Client: The target is a DUF551 domain-containing protein from Alcaligenaceae: MSNWQPVTTNPPAAGQYEARIQMSEGRFLPIMVRYWDGTKWYSRTGRRYTGFGNCGDLSQQSWRPIPTDGGA

The starting nanobody, numbered sequentially along its chain: EVQLVESGGGLVQPGGSLRLSCAASGGTVDDYIMGWFRQAPGKEREFVAAITMGTGYTAYADSVKGRFTISADNSKNTAYLQMNSLKPEDTAVYYCAKLNDYASFDWGQGTLVTVSS

Predicted structure:
Amino acid sequence: MSNWQPVTTNPPAAGQYEARIQMSEGRFLPIMVRYWDGTKWYSRTGRRYTGFGNCGDLSQQSWRPIPTDGGA
Amino acid sequence: EVQLVESGGGLVQPGGSLRLSCAASGGTVDDYIMGWFRQAPGKEREFVAAITMGTGYTAYADSVKGRFTISADNSKNTAYLQMNSLKPEDTAVYYCAKLNDYASFDWGQGTLVTVSS
């Protein structure tokens, strides 16, 4: 349940996703949470535009479903 | 516009410790990445450590793992870099960085850390 998908592939539904940006080969910034509204990426709460998925080097940006394991 | 307020730094002997602080102001109501890069004379700026404010995920450069610890006080929008077991090779200007709304970094003014006897 932890396959990372490129941001060029849209998530299947609006909602929160884990997000990751690669800095260089083998190095990543810490995992973030970002909101996909069905068309664009936003901050975790969906209240603010952020660059993840929208700007920068999209080839180094990926997302995955938030793991639901922890008790549900 | 985000402003980064840095503090800490200075001169310390090898084996010593320092703690850097960086507070972000303006527009920071969700999780966001803050951290440090450093630049020694004649070298390129290199990644040191970062944390996702809110969730607490971290990342470290291999050269500092086990010696440096990044942490956060989310109520103050402040990240801290605890630097232990400092070596002369850690001497650099340390730049606080925050990932901005354009998928690039906003940078602080830089804080000199000198590790020397």

Consultant: All structures and binding effects here are model predictions, so experiments might show something different.

Client: In the binder's CDR1, D31 forms a salt bridge with target R34, hydrogen-bonds to V33 and R34, and rests against R44. Is D31→N predicted to strengthen or weaken binding?

Consultant: Predicted to strengthen it, so this becomes the parent. N31 gives up the salt bridge but keeps the hydrogen bonds and adds packing on target V33. A neutral amide may suit a site so close to the target's backbone better than a charge.

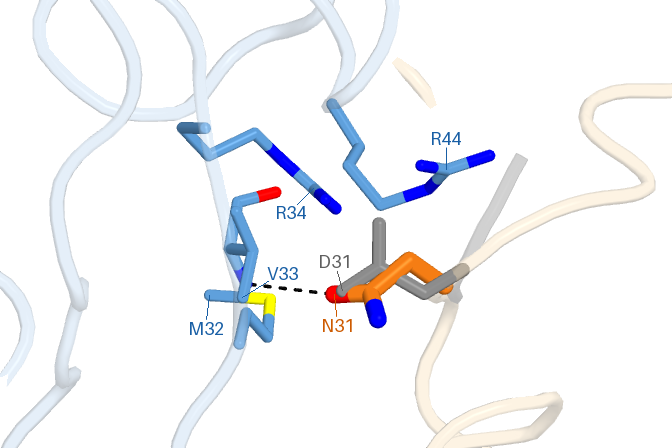
D31→N beside target V33, R34 and R44, with the old side chain gray, the new one orange and target residues blue. In every panel, a dashed line is a polar contact in that particular model; a bond that most other predictions lack is treated as absent in the text.

Client: Binder Y57 hydrogen-bonds to target E18 and lies against I31, L99 contacts I21 and M32, D101 bonds with R48 and G51, and Y102 grazes G51 and C55. Does Y57→R/L99→E/D101→E/Y102→G improve on the parent?

Consultant: No, predicted binding declines sharply, and no reliable pose emerges. Placing a charge at 99 against hydrophobic target residues could be costly, but no mutation is isolated.

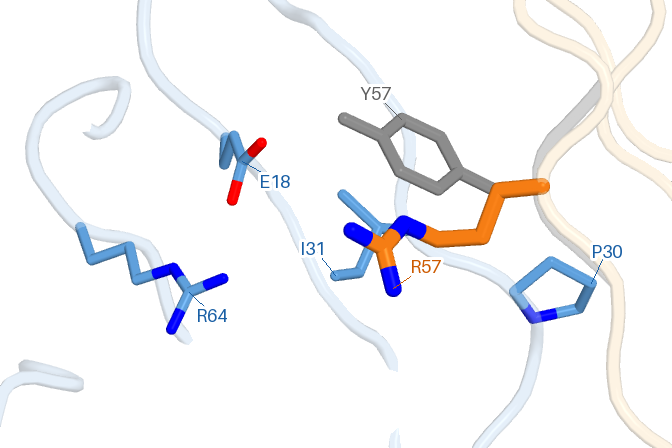
Y57→R, overlaid on the parent's pose, near target E18, P30 and I31.

Client: Binder V29 has no steady contact with the target. V29→D: good idea or bad?

Consultant: Good idea; predicted affinity rises, and this is the new parent. D29 settles against target S43. A polar residue plausibly suits this patch, with R34 and R48 nearby, better than valine.

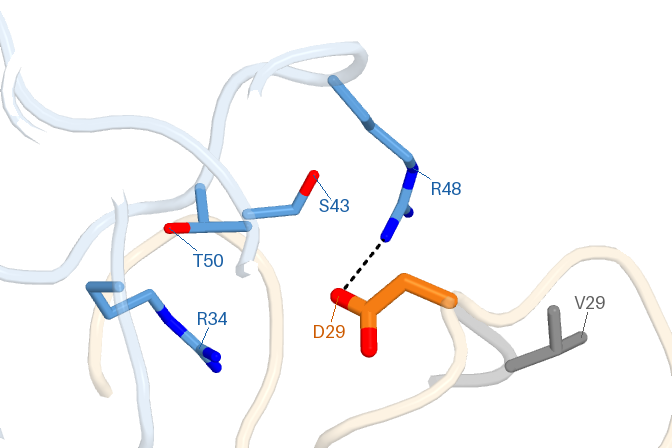
V29→D among target R34, S43, R48 and T50.

Client: Binder G27 just brushes target R48. Does G27→D make the association less stable?

Consultant: No, computed stability is about the same, so the parent stays. D27 gains a salt bridge and a backbone hydrogen bond with R48, but shedding water from the charges may cancel the benefit.

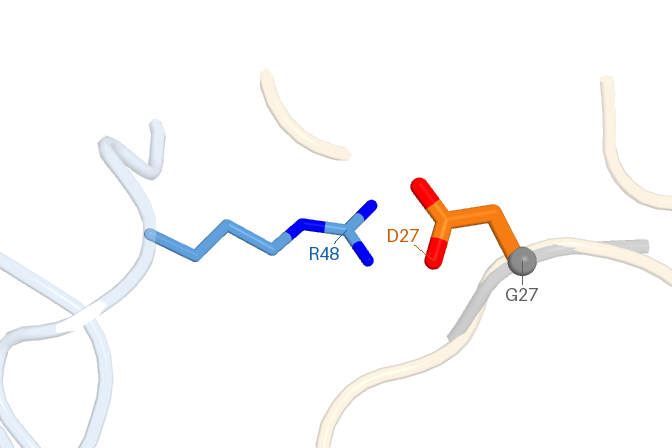
G27→D next to target R48.

Client: In CDR2, binder Y57 touches target E18 and I31. Which binds more strongly, Y57→F or the parent?

Consultant: They look equivalent in the predictions, and Y57 stays for now. F57 keeps the I31 contact and loses the E18 hydrogen bond, which suggests the hydroxyl contributes little.

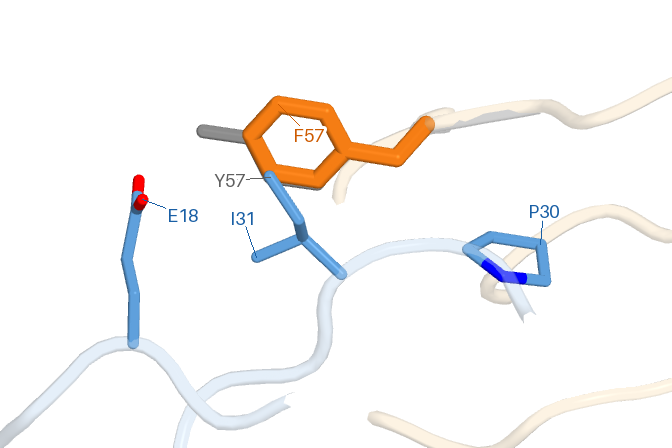
Y57→F near target E18, P30 and I31.

Client: Binder T58 only skims target P30. Would you keep T58→D or drop it?

Consultant: Either way; predicted binding doesn't shift, and the parent is unchanged. D58 is just as peripheral, which probably explains the tolerance.

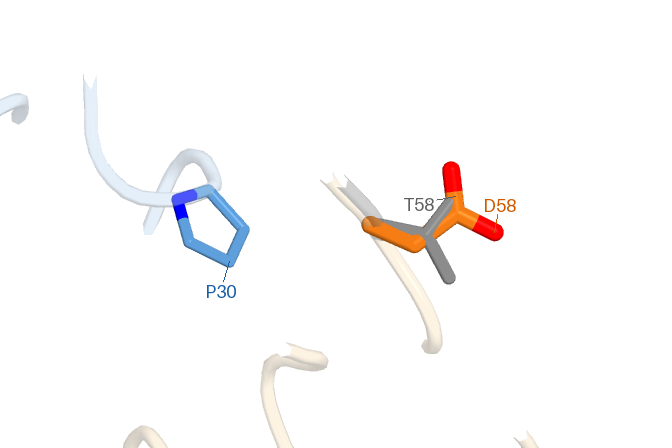
T58→D beside target P30.

Client: Binder D30 pairs with target R44, Y32 brushes R34, Y57 contacts E18 and I31, and F105 rests on L29. Should D30→G/Y32→N/Y57→D/F105→Y strengthen or weaken binding?

Consultant: It is predicted to weaken it greatly, leaving no credible pose. Losing the R44 salt bridge or putting an acid near target E18 might be responsible, but the effects can't be separated.

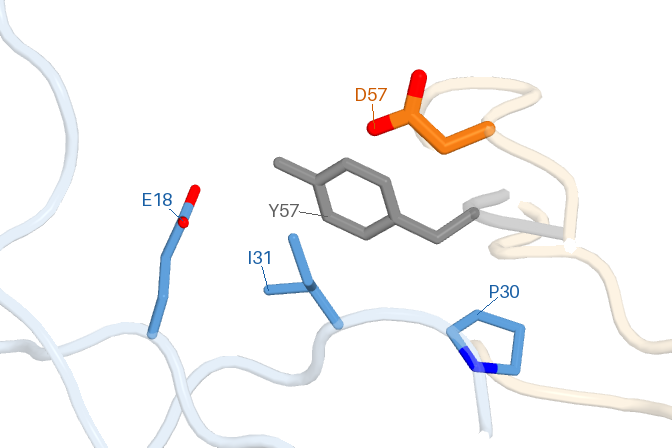
Y57→D near target E18, P30 and I31.

Client: In CDR3, binder D101 has a salt bridge with target R48 and a backbone-to-backbone hydrogen bond with G51. Does D101→Q improve binding?

Consultant: No, predicted binding is on a par, so D101 stays. Q101 loses the salt bridge but holds the G51 bond, while binder G27 picks up a backbone bond to R48. The charge at 101 seems dispensable.

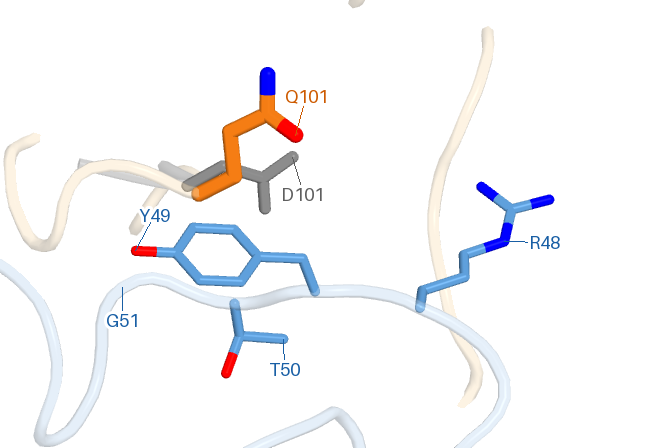
D101→Q by target R48, T50 and G51.

Client: Binder D29 sits against target S43. Is D29→Q a good idea?

Consultant: Neither good nor bad; modelled binding holds steady, and D29 remains. Q29 leans on target R48 instead, so the earlier gain over valine may owe more to polarity than charge.

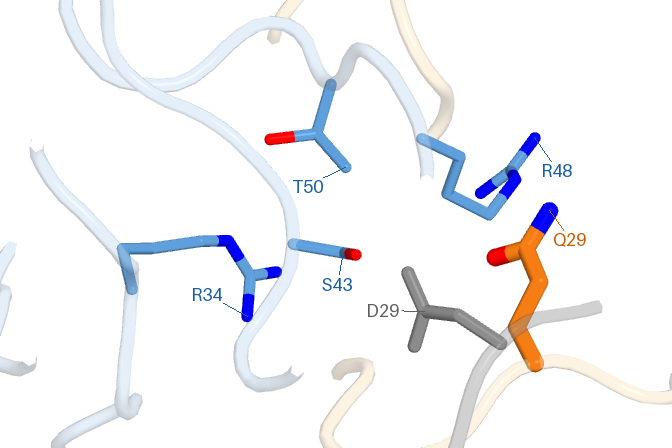
D29→Q among target R34, S43, R48 and T50.

Client: Binder T28 and T58 lightly touch target R48 and P30 respectively, Y57 contacts E18 and I31, and A103 lies against G51. Does T28→I/Y57→A/T58→D/A103→N destabilize the association?

Consultant: No, it is predicted to become more stable, and all four mutations enter the parent. N103 hydrogen-bonds to the backbone of target G51 and C55, A57 still reaches I31, and I28 and D58 stay marginal. The new bonds are a plausible cause, though the credit belongs to the set.

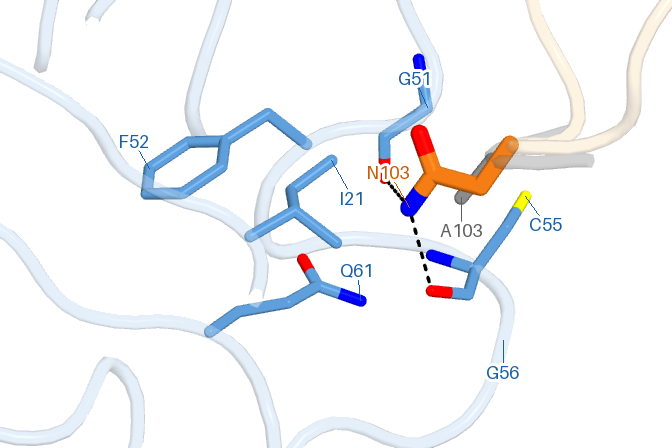
A103→N beside target G51, F52 and C55.

Client: Binder N31 now hydrogen-bonds to target V33 and R34 and rests on R44. How does N31→D rank against the parent?

Consultant: The parent is predicted to bind more strongly and is retained. D31 restores the salt bridge with R34 but loses its backbone bond to that residue. Asparagine comes out ahead in both backgrounds, suggesting that this site prefers a neutral group despite the arginines.

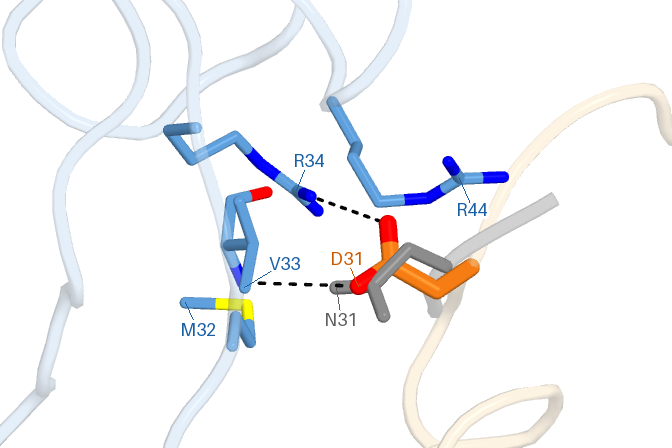
N31→D beside target V33, R34 and R44.

Client: Binder G27 has a backbone bond to target R48, D29 loosely borders R34, S43, R48 and T50, A50 presses on P30, and D58 skims it. Keep or drop G27→D/D29→L/A50→T/D58→N?

Consultant: Drop it; predicted binding suffers badly. D27 pairs with target R48 and L29 lies against R48 and T50, but binder A57 and A59 lose their hold on I31 and P30. The larger threonine at binder 50 may push CDR2 away, though it isn't tested alone.

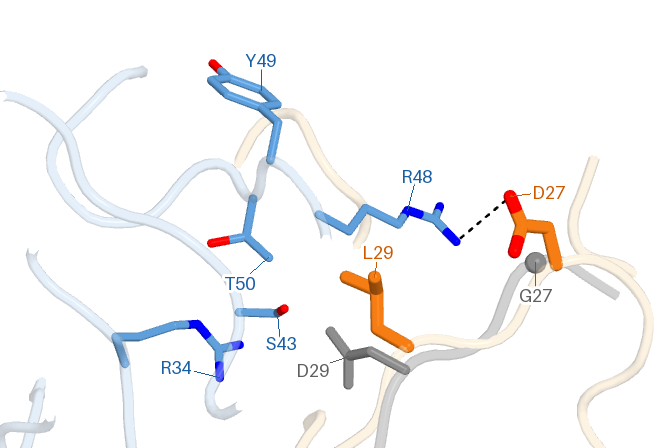
D29→L and G27→D near target S43, R48 and T50.

Client: Binder N31 bonds to target V33 and R34, A50 meets P30, T55 grazes I31 and V33, and Y102 grazes G51 and C55. What is predicted for N31→M/A50→V/T55→I/Y102→F, stronger or weaker binding?

Consultant: Weaker, so the parent stands. M31 packs against target M32, V33 and R44 but lacks the amide's hydrogen bonds. Binder I33, A57 and F105 also lose contacts along target L29 to I31. Either the lost bonds or crowding by V50 could contribute.

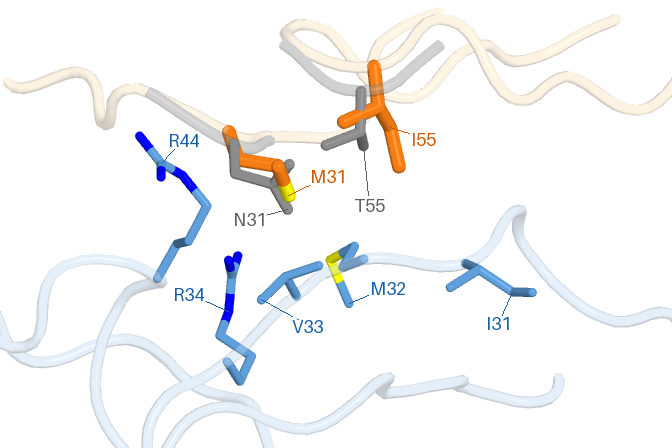
N31→M and T55→I along target I31 to R34 and R44.

Client: Binder N103 hydrogen-bonds to the backbone of target G51 and C55. Does N103→F improve binding?

Consultant: No, predicted binding declines, and N103 stays. The ring touches more of the target, including I21, F52 and Q61, but cannot make those hydrogen bonds. They appear to be worth more than the extra packing.

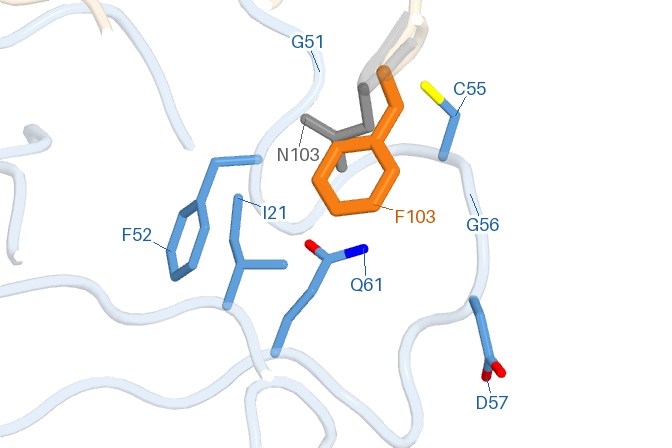
N103→F among target I21, G51, F52, C55 and Q61.

Client: Binder G27 bonds to target R48, N31 bonds to V33 and R34, I33 nestles against L29, P30 and M32, and D58 skims P30. G27→H/N31→F/I33→R/D58→V: good idea or bad?

Consultant: Bad idea; predicted binding drops steeply, with no dependable pose, so the parent holds. Arginine on that hydrophobic patch and a ring in place of the amide are both suspects, but neither is isolated.

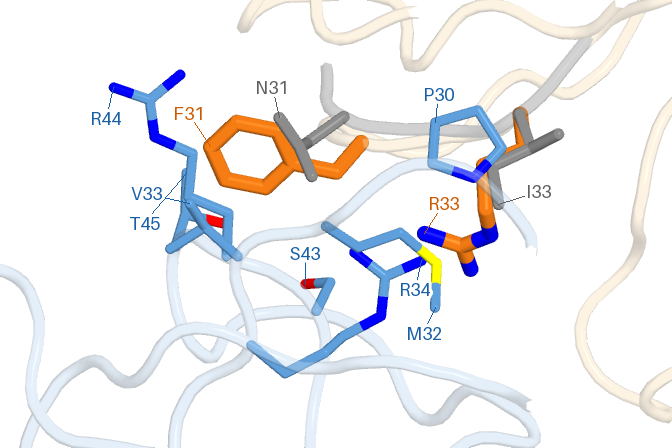
I33→R and N31→F, overlaid on the parent's pose, near target P30, M32, V33 and R34.

Client: Binder D30 now makes only slight contact with target R44 and T45. Does D30→H make the association less stable?

Consultant: Yes, much less stable in the predictions. H30 still brushes R44, and binder D29 even gains a salt bridge with R48, so the contacts don't explain the loss. The negative charge near R44 may matter even without a steady pairing.

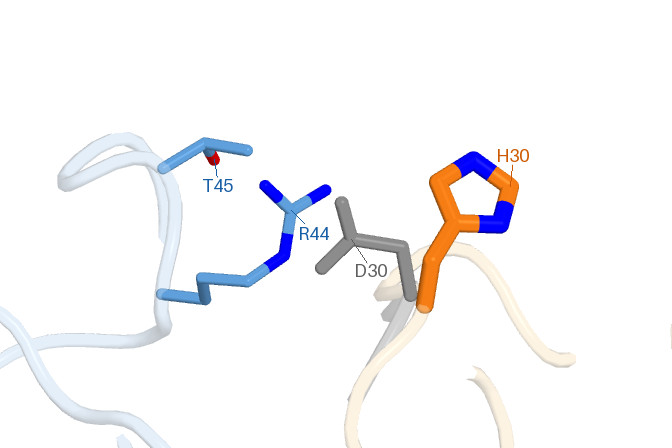
D30→H near target R44 and T45.

Client: Which design is best overall?

Consultant: The one carrying T28→I/V29→D/D31→N/Y57→A/T58→D/A103→N, which has a confidently modelled interface and is predicted to bind far better than the start.

Its sequence is: EVQLVESGGGLVQPGGSLRLSCAASGGIDDNYIMGWFRQAPGKEREFVAAITMGTGADAYADSVKGRFTISADNSKNTAYLQMNSLKPEDTAVYYCAKLNDYNSFDWGQGTLVTVSS

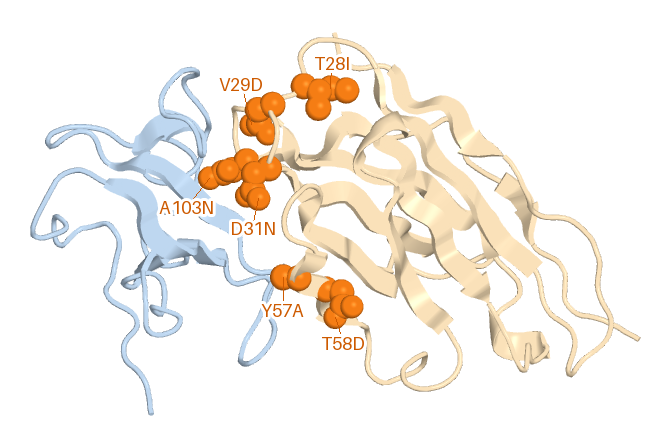
The final complex, with the target pale blue, the binder pale orange and side chains that differ from the start as orange spheres.

Client: What does this target want from a binder?

Consultant: The predictions favor hydrophobic cover over target L29 to M32, supplied by binder I33, A50, A57, A59, L99 and F105. Binder T52 adds a hydrogen bond to the backbone of target I31, and framework F47 rests on M23. They also favor asparagines that bond to the target's backbone, at binder 31 for V33 and at 103 for G51 and C55, along with aspartate at 30 near R44 and a polar residue at 29. Binder 57 needs no ring, and extra salt bridges to target R48 offer little.

They argue against aspartate at binder 31, histidine at 30 and phenylalanine at 103. Charges at 33 or 99 and larger residues at 50 also look risky, though that evidence comes only from combined mutations.